Designing a minibinder against an AraC family regulator

A proline marks this site, set in a loop just ahead of a helix that carries both aromatic and positively charged side chains. The target is an AraC family transcriptional regulator from Pseudoprevotella muciniphila, or possibly one domain of it.

Target sequence: MKIGLRLFYAEKLFLAERYLGTIIRQTSGVTAKEWIDRSILSRIKVDLRHTTKTVAQISEEMNFPNPSFFNKYFKRLTGTTPLHFRTSKD

Starting binder, 89 residues: MNEENLTPSEKEAKEFWESMPSPKDALEEYIEIIAPVIGKASEELQERFLQYVTMFLTAEEAPPDFYSEEDKFALFRSLWNLHAEIKAE

Computed backbone of the complex, before any changes:
Amino acid sequence: MKIGLRLFYAEKLFLAERYLGTIIRQTSGVTAKEWIDRSILSRIKVDLRHTTKTVAQISEEMNFPNPSFFNKYFKRLTGTTPLHFRTSKD
Amino acid sequence: MNEENLTPSEKEAKEFWESMPSPKDALEEYIEIIAPVIGKASEELQERFLQYVTMFLTAEEAPPDFYSEEDKFALFRSLWNLHAEIKAE
């Protein structure tokens, strides 16, 4: 388990009630959401580059509702598909 | 589009979803329902809740046709099922 991740999520869950109320009224929750999106993406990118897991396996392990949603989420935030990212140099 | 062998809980989620003026309203109302209990849930379920909410908000920021209604409902259904999972703990 990564150090501090549990505390980070506990703090974010307490803030989630206030954060979501703010989102409903405004767009001011973008910063907290950005941090969480980055965490999700970081884990996905590690699996894409450093394992042989399929997109379907990563999607299920990361608790995405289905591979279609996973692909759209990744492409929306990174500009490229998971498979293209995996096969790109570097 | 709502053509499935849904469980009773999934039928409830679909009815709730369809009763709301928008996907955003459905999320807001559901969060009011789960908020009192999510803080007592296991770390795993709390992380999944935050992840699902974040994914939902990301989908709502996308252009109108980027995610289908079915995509958004599938995610909402995952959120809906968390309540039952918390009770099972």
């Amino acid at each position: 388990m990564k150090i501090g991740l549990r505390l980070f999520y506990a703090e974010k869950l307490f803030l989630a009630e206030r954060y979501l109320g703010t989102i409903i009224r405004q767009t001011s929750g973008v910063t907290a959401k950005e941090w969480i999106d980055r965490s999700i993406l970081s884990r996905i990118k590690v699996d894409l580059r450093h394992t042989t897991k399929t997109v379907a396996q990563i999607s299920e392990e990361m608790n995405f509702p289905n591979p279609s949603f996973f692909n759209k989420y990744f492409k929306r935030l990174t500009g490229t598909t998971p498979l293209h990212f995996r096969t790109s140099k570097d | 589009m709502n053509e499935e062998n849904l469980t009773p809980s999934e039928k409830e989620a679909k009815e709730f979803w369809e009763s709301m003026p928008s996907p955003k309203d459905a999320l807001e109302e559901y969060i009011e329902i789960i908020a009192p209990v999510i803080g007592k849930a296991s770390e795993e379920l709390q992380e999944r809740f935050l992840q699902y909410v974040t994914m939902f908000l990301t989908a709502e920021e996308a252009p109108p046709d980027f995610y289908s209604e079915e995509d958004k409902f599938a995610l909402f259904r995952s959120l809906w099922n968390l309540h039952a999972e918390i009770k099972a703990e």

The structures and effects described here are computed expectations, not measurements, and real binding may differ.

Each candidate is made from the best design so far, called the template, and compared with it. All mutations are in the binder. The first template is the starting binder, which has no reliable placement on the target.

Q: What happens on changing glutamine 46 to valine in helix 3 and aspartate 71 to valine in helix 4?

A: The predicted effect is negative. Neither design docks convincingly, so contacts cannot explain the difference. The starting binder remains the template.

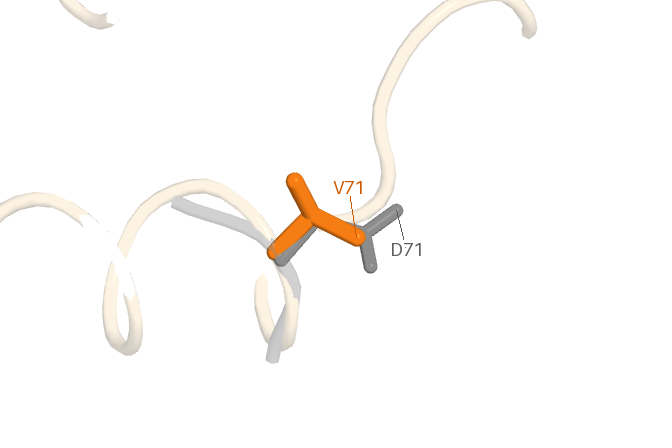
Aspartate 71 to valine, with the old side chain gray and the new one orange; target residues, blue in close-ups, are too distant to appear here. In every panel, a dashed line is a polar contact in that particular model; the discussion ignores those that don't recur across predictions.

Q: What about methionine 55 to phenylalanine with leucine 57 to arginine, both in helix 3?

A: The pair is predicted to strengthen binding greatly. The binder now takes a definite position, with its Phe55 against target Phe64, Pro65, Phe69 and Tyr73, and its Arg57 against target Lys33. An aromatic ring plausibly suits that cluster of rings, though neither mutation is tested alone. This candidate becomes the template.

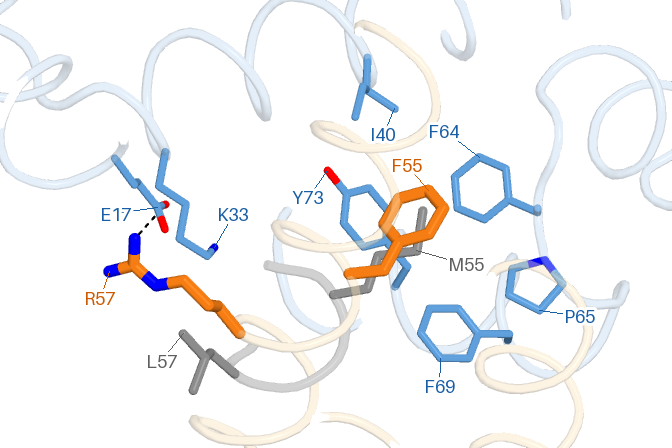
Methionine 55 to phenylalanine and leucine 57 to arginine, with target Lys33, Phe64, Pro65, Phe69 and Tyr73.

Q: How does phenylalanine 49 to leucine, in helix 3, fare?

A: The predicted effect is strongly negative. Binder Phe49 only grazes target Leu13, leucine makes no lasting contact, and binder Arg48 loses its packing against target Asn63. The larger ring may help support the binder's own fold.

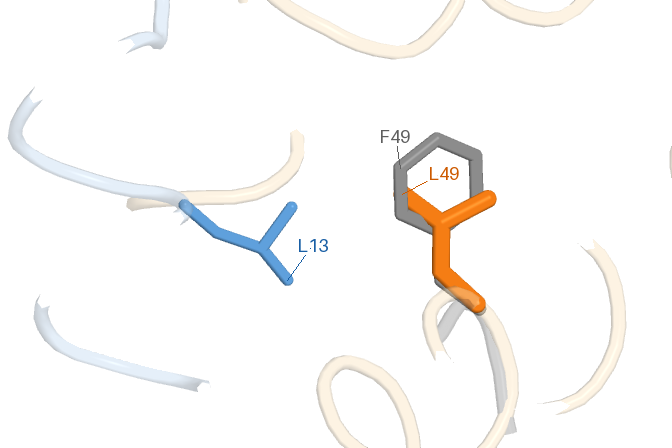
Phenylalanine 49 to leucine, with target Leu13.

Q: What follows from proline 63 to phenylalanine in a loop and aspartate 71 to isoleucine in helix 4?

A: Together they are predicted to weaken binding sharply. In the template, Pro63 brushes target Arg76, while Asp71 hydrogen bonds to target Ser68 and forms a salt bridge with target Lys72. The candidate cannot be placed reliably, perhaps partly because isoleucine can form neither polar link.

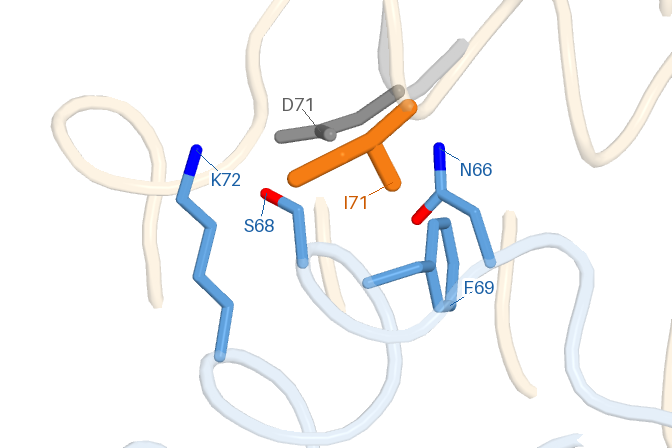
Aspartate 71 to isoleucine, with target Asn66, Ser68, Phe69 and Lys72.

Q: What do leucine 50 to isoleucine and tyrosine 52 to tryptophan do in helix 3?

A: Their predicted effect is very negative. Packing against target Ile36 fades to a light touch at position 50, while tryptophan keeps the contact with target Asn63 and adds a hydrogen bond to its backbone. The binder shifts, and its Phe55 leaves target Pro65. New contacts with target Ile40 and Phe69 apparently do not compensate.

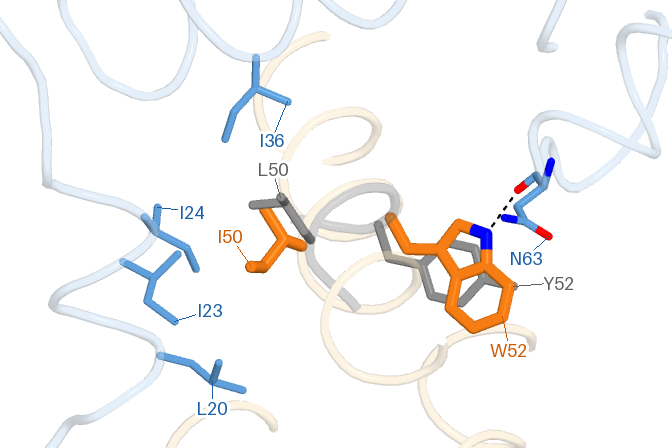
Leucine 50 to isoleucine and tyrosine 52 to tryptophan, with target Leu20, Ile36 and Asn63.

Q: What if leucine 50 to isoleucine comes with the loop mutation tyrosine 67 to glutamate?

A: Binding is predicted to weaken greatly. The template rests Leu50 on target Ile36 and Tyr67 on target Phe69 and Lys72, whereas the candidate has no dependable position. Either the altered branching or the missing ring could be responsible.

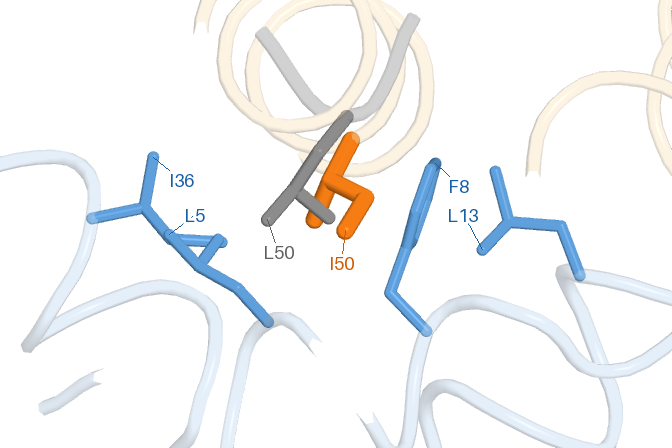
Leucine 50 to isoleucine, with target Leu5, Phe8, Leu13 and Ile36.

Q: What is the effect of phenylalanine 66 to isoleucine, in the same loop?

A: It is predicted to weaken binding. Phenylalanine lies against target Lys72 and Arg76, while isoleucine reaches only Lys72, adding a hydrogen bond through its own backbone. The binder shifts, bringing its Ala62 onto target Arg76 and its Gln51 off target Ile40. A broad ring may cover the two long side chains better.

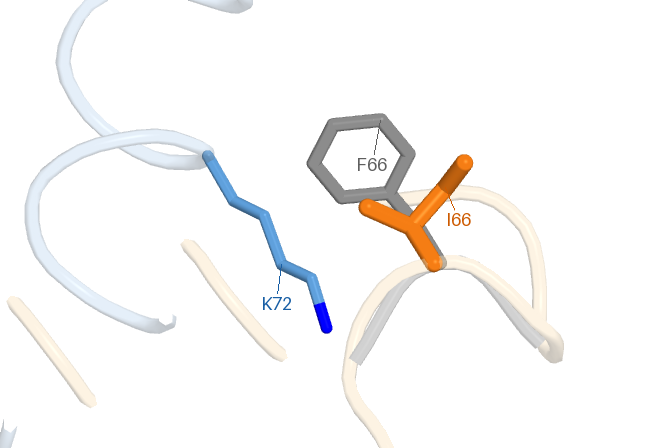
Phenylalanine 66 to isoleucine, with target Lys72.

Q: How about glutamine 46 to methionine, in helix 3?

A: The predicted effect is strongly negative. Binder Gln46 has no stable contact with the target, yet the candidate loses its defined placement. The contacts do not explain this.

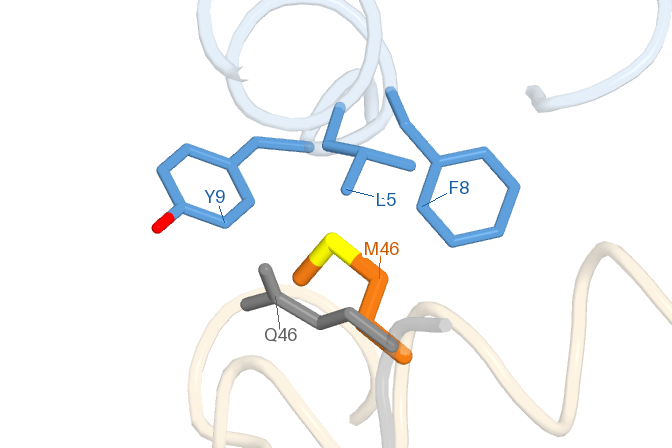
Glutamine 46 to methionine, with target Leu5, Phe8 and Tyr9.

Q: What comes of isoleucine 38 to tyrosine in helix 2 and alanine 74 to valine in helix 4?

A: This pair is predicted to weaken binding severely, and no convincing complex emerges. In the template, Ile38 makes no lasting target contact, while Ala74 fits against target Pro65 and Asn66. Valine may crowd that loop, or tyrosine may disturb the binder's fold.

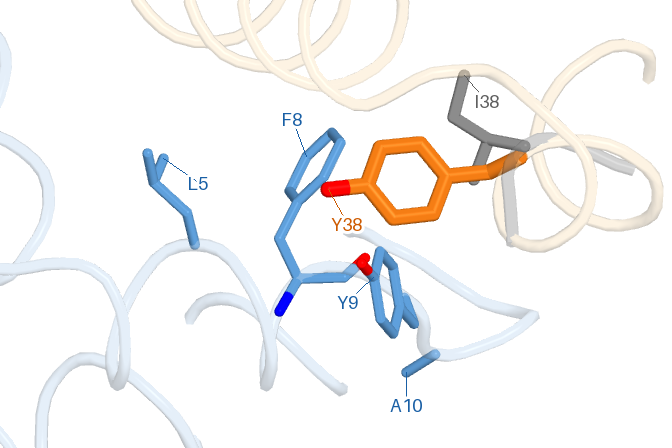
Isoleucine 38 to tyrosine, with target Leu5, Phe8, Tyr9 and Ala10.

Q: How do glutamine 51 to phenylalanine in helix 3 and phenylalanine 66 to valine in the loop fare?

A: The predicted effect is large and negative, and the placement becomes uncertain. Binder Gln51 lies against target Ile40 and hydrogen bonds to the backbone of target Met62, a bond that a phenylalanine side chain cannot make. Valine probably also covers less of target Lys72 and Arg76.

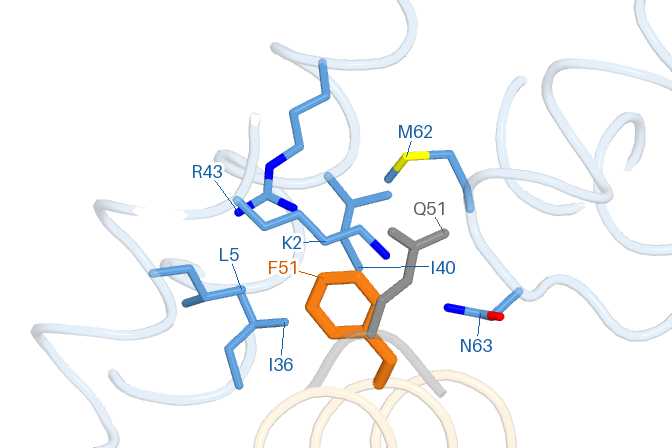
Glutamine 51 to phenylalanine, with target Ile36, Ile40, Arg43, Met62 and Asn63.

Q: What does proline 36 to lysine do in helix 2?

A: Its predicted effect is positive. Neither residue holds a contact with the target, although the binder shifts, so any reason is likely indirect. Proline interrupts helical hydrogen bonding, and replacing it may steady the helix. The mutation is carried into the template.

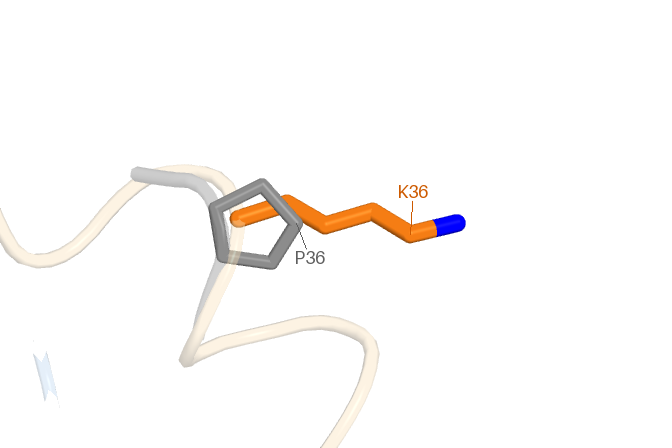
Proline 36 to lysine, with no target residue near enough to show.

Q: What happens with threonine 58 to tryptophan, in helix 3?

A: It is predicted to weaken binding greatly. Threonine hydrogen bonds to target Lys33 and touches Tyr73. Tryptophan spreads across target Lys33, Asp37, Tyr73, Arg76 and Leu77, and hydrogen bonds to Asp37. The binder moves and gains other contacts, but its Glu61 and Phe66 lose links to target Arg76, and its Tyr67 loses a hydrogen bond to the target backbone. The bulky ring may displace a better arrangement.

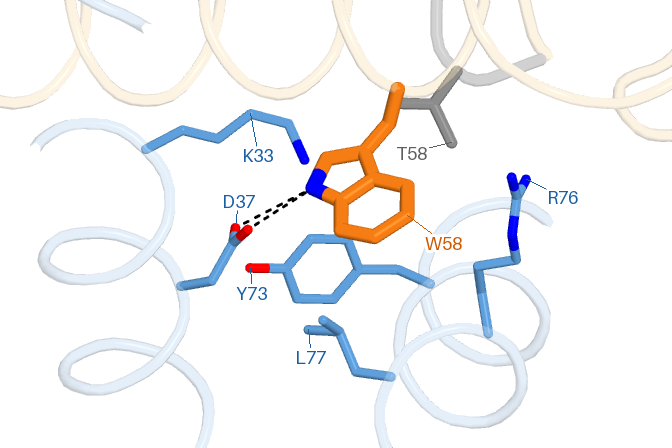
Threonine 58 to tryptophan, with target Lys33, Asp37, Tyr73, Arg76 and Leu77.

Q: What about arginine 57 to glutamine with threonine 58 to glutamate, in helix 3?

A: The predicted effect is strongly positive. Glutamine stays against target Lys33, while glutamate forms salt bridges with target Lys33 and Arg76 and still touches Tyr73. As the binder shifts, its Phe55 reaches target Ile40, though hydrogen bonds from its Glu61 and Tyr67 go and its Leu75 leaves target Phe69. Removing a positive charge and adding a negative one may both suit this basic patch. Both mutations join the template.

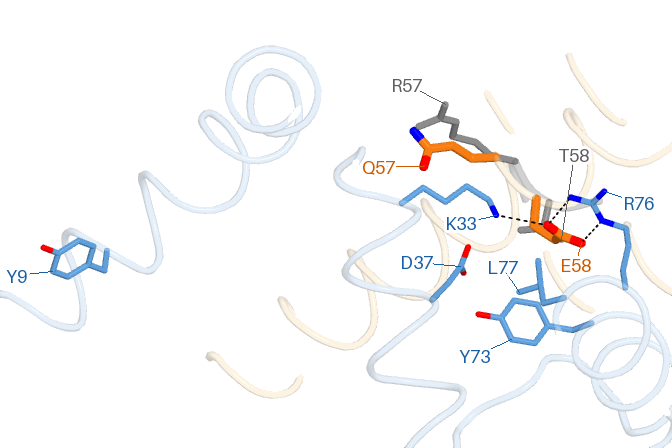
Arginine 57 to glutamine and threonine 58 to glutamate, with target Lys33, Tyr73 and Arg76.

Q: How does leucine 75 to serine, in helix 4, fare?

A: Binding is predicted to weaken sharply. Both residues touch target Pro65, so the contacts alone do not account for it. A small polar side chain may bury less nonpolar surface or support the helix less well.

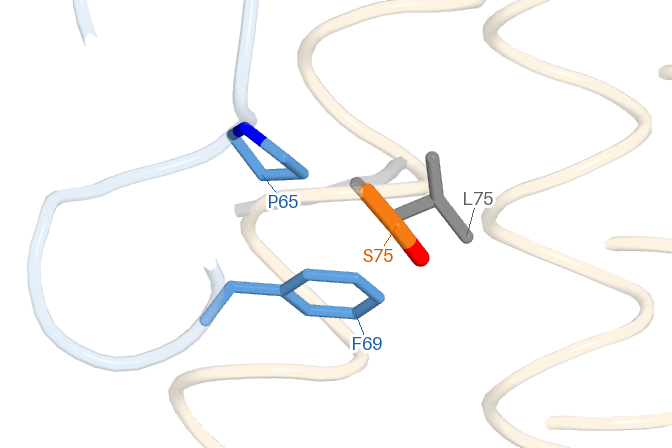
Leucine 75 to serine, with target Pro65 and Phe69.

Q: What follows from glutamate 43 to proline in helix 3 and alanine 74 to serine in helix 4?

A: The predicted effect is about neutral. Position 43 has no lasting target contact either way. Serine keeps alanine's fit against target Pro65 and Asn66 and adds a hydrogen bond to Asn66 as the binder shifts. With no clear gain, the template is unchanged.

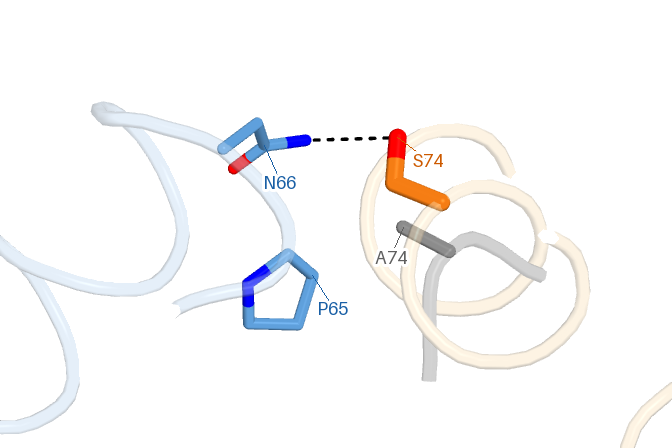
Alanine 74 to serine, with target Pro65 and Asn66.

Q: What do leucine 50 to glutamine and phenylalanine 55 to aspartate do in helix 3?

A: They are predicted to weaken binding. Glutamine still meets target Ile36, but aspartate retains only target Phe69, giving up Ile40, Phe64, Pro65 and Tyr73, and the binder shifts. A short, charged side chain probably suits this hydrophobic patch poorly, although position 50 may contribute.

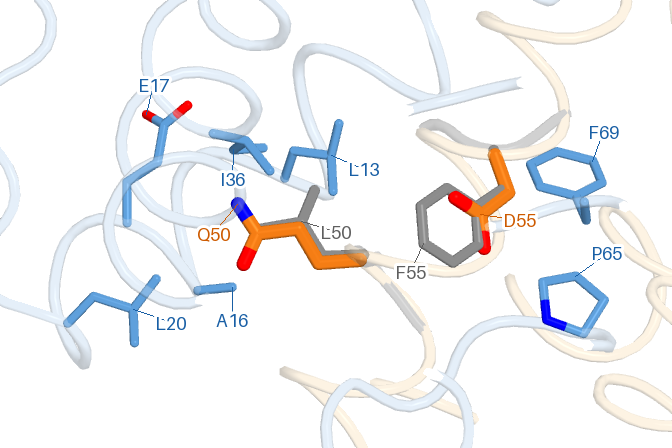
Leucine 50 to glutamine and phenylalanine 55 to aspartate, with target Ile36, Pro65 and Phe69.

Q: What is the effect of glutamate 58 to leucine, in helix 3?

A: The predicted effect is very negative. Leucine lies against target Tyr73, Arg76 and Leu77, but the salt bridges from this position to target Lys33 and Arg76 disappear. New bridges from binder Glu43 and Glu47 to target Arg6 do not offset the change. This single mutation suggests that charge matters at position 58.

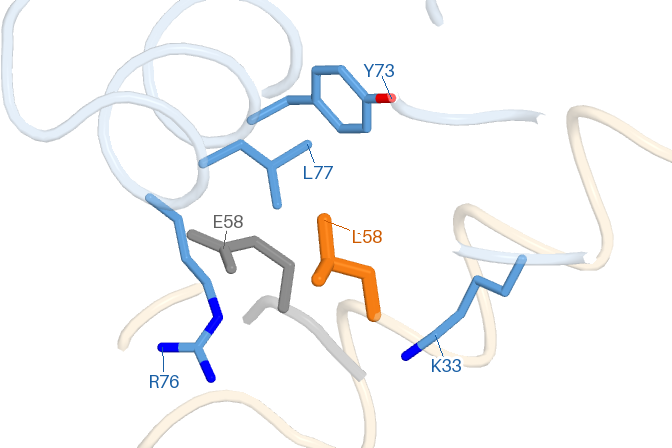
Glutamate 58 to leucine, with target Lys33, Tyr73, Arg76 and Leu77.

Q: How about alanine 62 to asparagine in the loop with aspartate 71 to isoleucine in helix 4?

A: The pair is predicted to weaken binding greatly, leaving no reliable placement. In the template, Ala62 touches target Arg76, and Asp71 bonds to target Ser68 and Lys72. Losing the aspartate is again a plausible cause, but it is not isolated here.

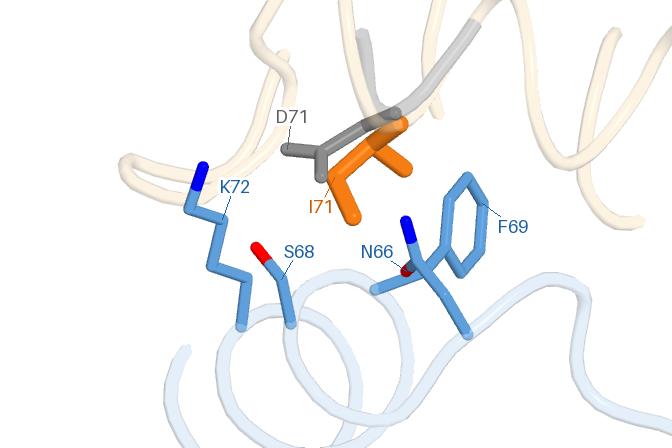
Aspartate 71 to isoleucine, with target Asn66, Ser68, Phe69 and Lys72.

Q: What comes of glutamine 51 to alanine in helix 3 and proline 63 to serine in the loop?

A: The predicted effect is negative. Alanine loses the packing against target Ile40 and the hydrogen bond to the backbone of target Met62, while serine loses a faint contact with target Arg76. These losses seem to outweigh gains elsewhere, including a salt bridge from binder Glu61 to target Arg76.

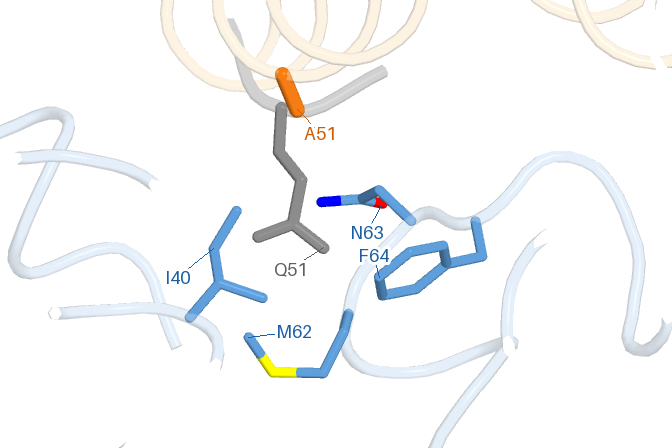
Glutamine 51 to alanine, with target Ile40, Met62, Asn63 and Phe64.

The best design overall differs from the start by proline 36 to lysine, methionine 55 to phenylalanine, leucine 57 to glutamine (by way of arginine) and threonine 58 to glutamate. Together these are predicted to strengthen binding greatly, and the modelled interface is confident.

Final sequence: MNEENLTPSEKEAKEFWESMPSPKDALEEYIEIIAKVIGKASEELQERFLQYVTFFQEAEEAPPDFYSEEDKFALFRSLWNLHAEIKAE

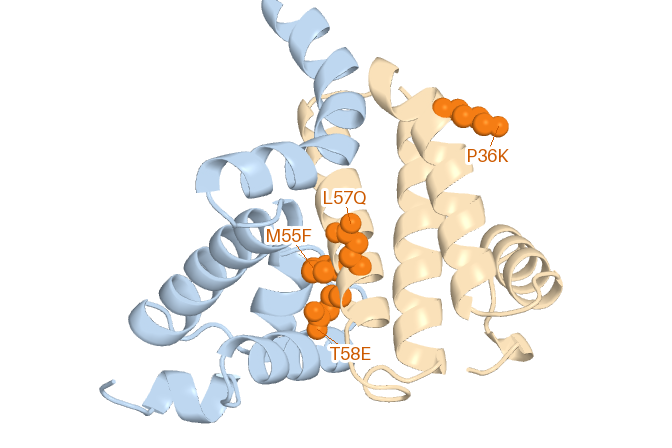
The whole final complex, with the target pale blue, the binder pale orange and the side chains that differ from the start as orange spheres.

The predictions favor a binder whose helix 3 serves both a hydrophobic patch and a basic one. Phenylalanine at position 55 fits among target Ile40, Phe64, Pro65, Phe69 and Tyr73. Glutamate at 58 bridges target Lys33 and Arg76, with a neutral glutamine at 57 and another glutamate at 61 also meeting Lys33. On the same helix, leucine at 50 covers target Ile36, and glutamine at 51 reaches the backbone of target Met62.

Beyond that helix, they favor aromatic rings at binder positions 66 and 67 against target Phe69, Lys72 and Arg76, and aspartate at 71 for target Ser68 and Lys72. Around target Pro65, they favor a small residue at 74 and leucine at 75. Several of these preferences rest on paired mutations and are less certain.

The predictions argue against tryptophan or leucine at binder position 58, even when these add contacts, and more tentatively against a negative charge at 55 or a hydrophobic residue at 71. Positions with little or no target contact also count: the predictions favor keeping binder Gln46 and Phe49, and having lysine in place of the helix proline at 36.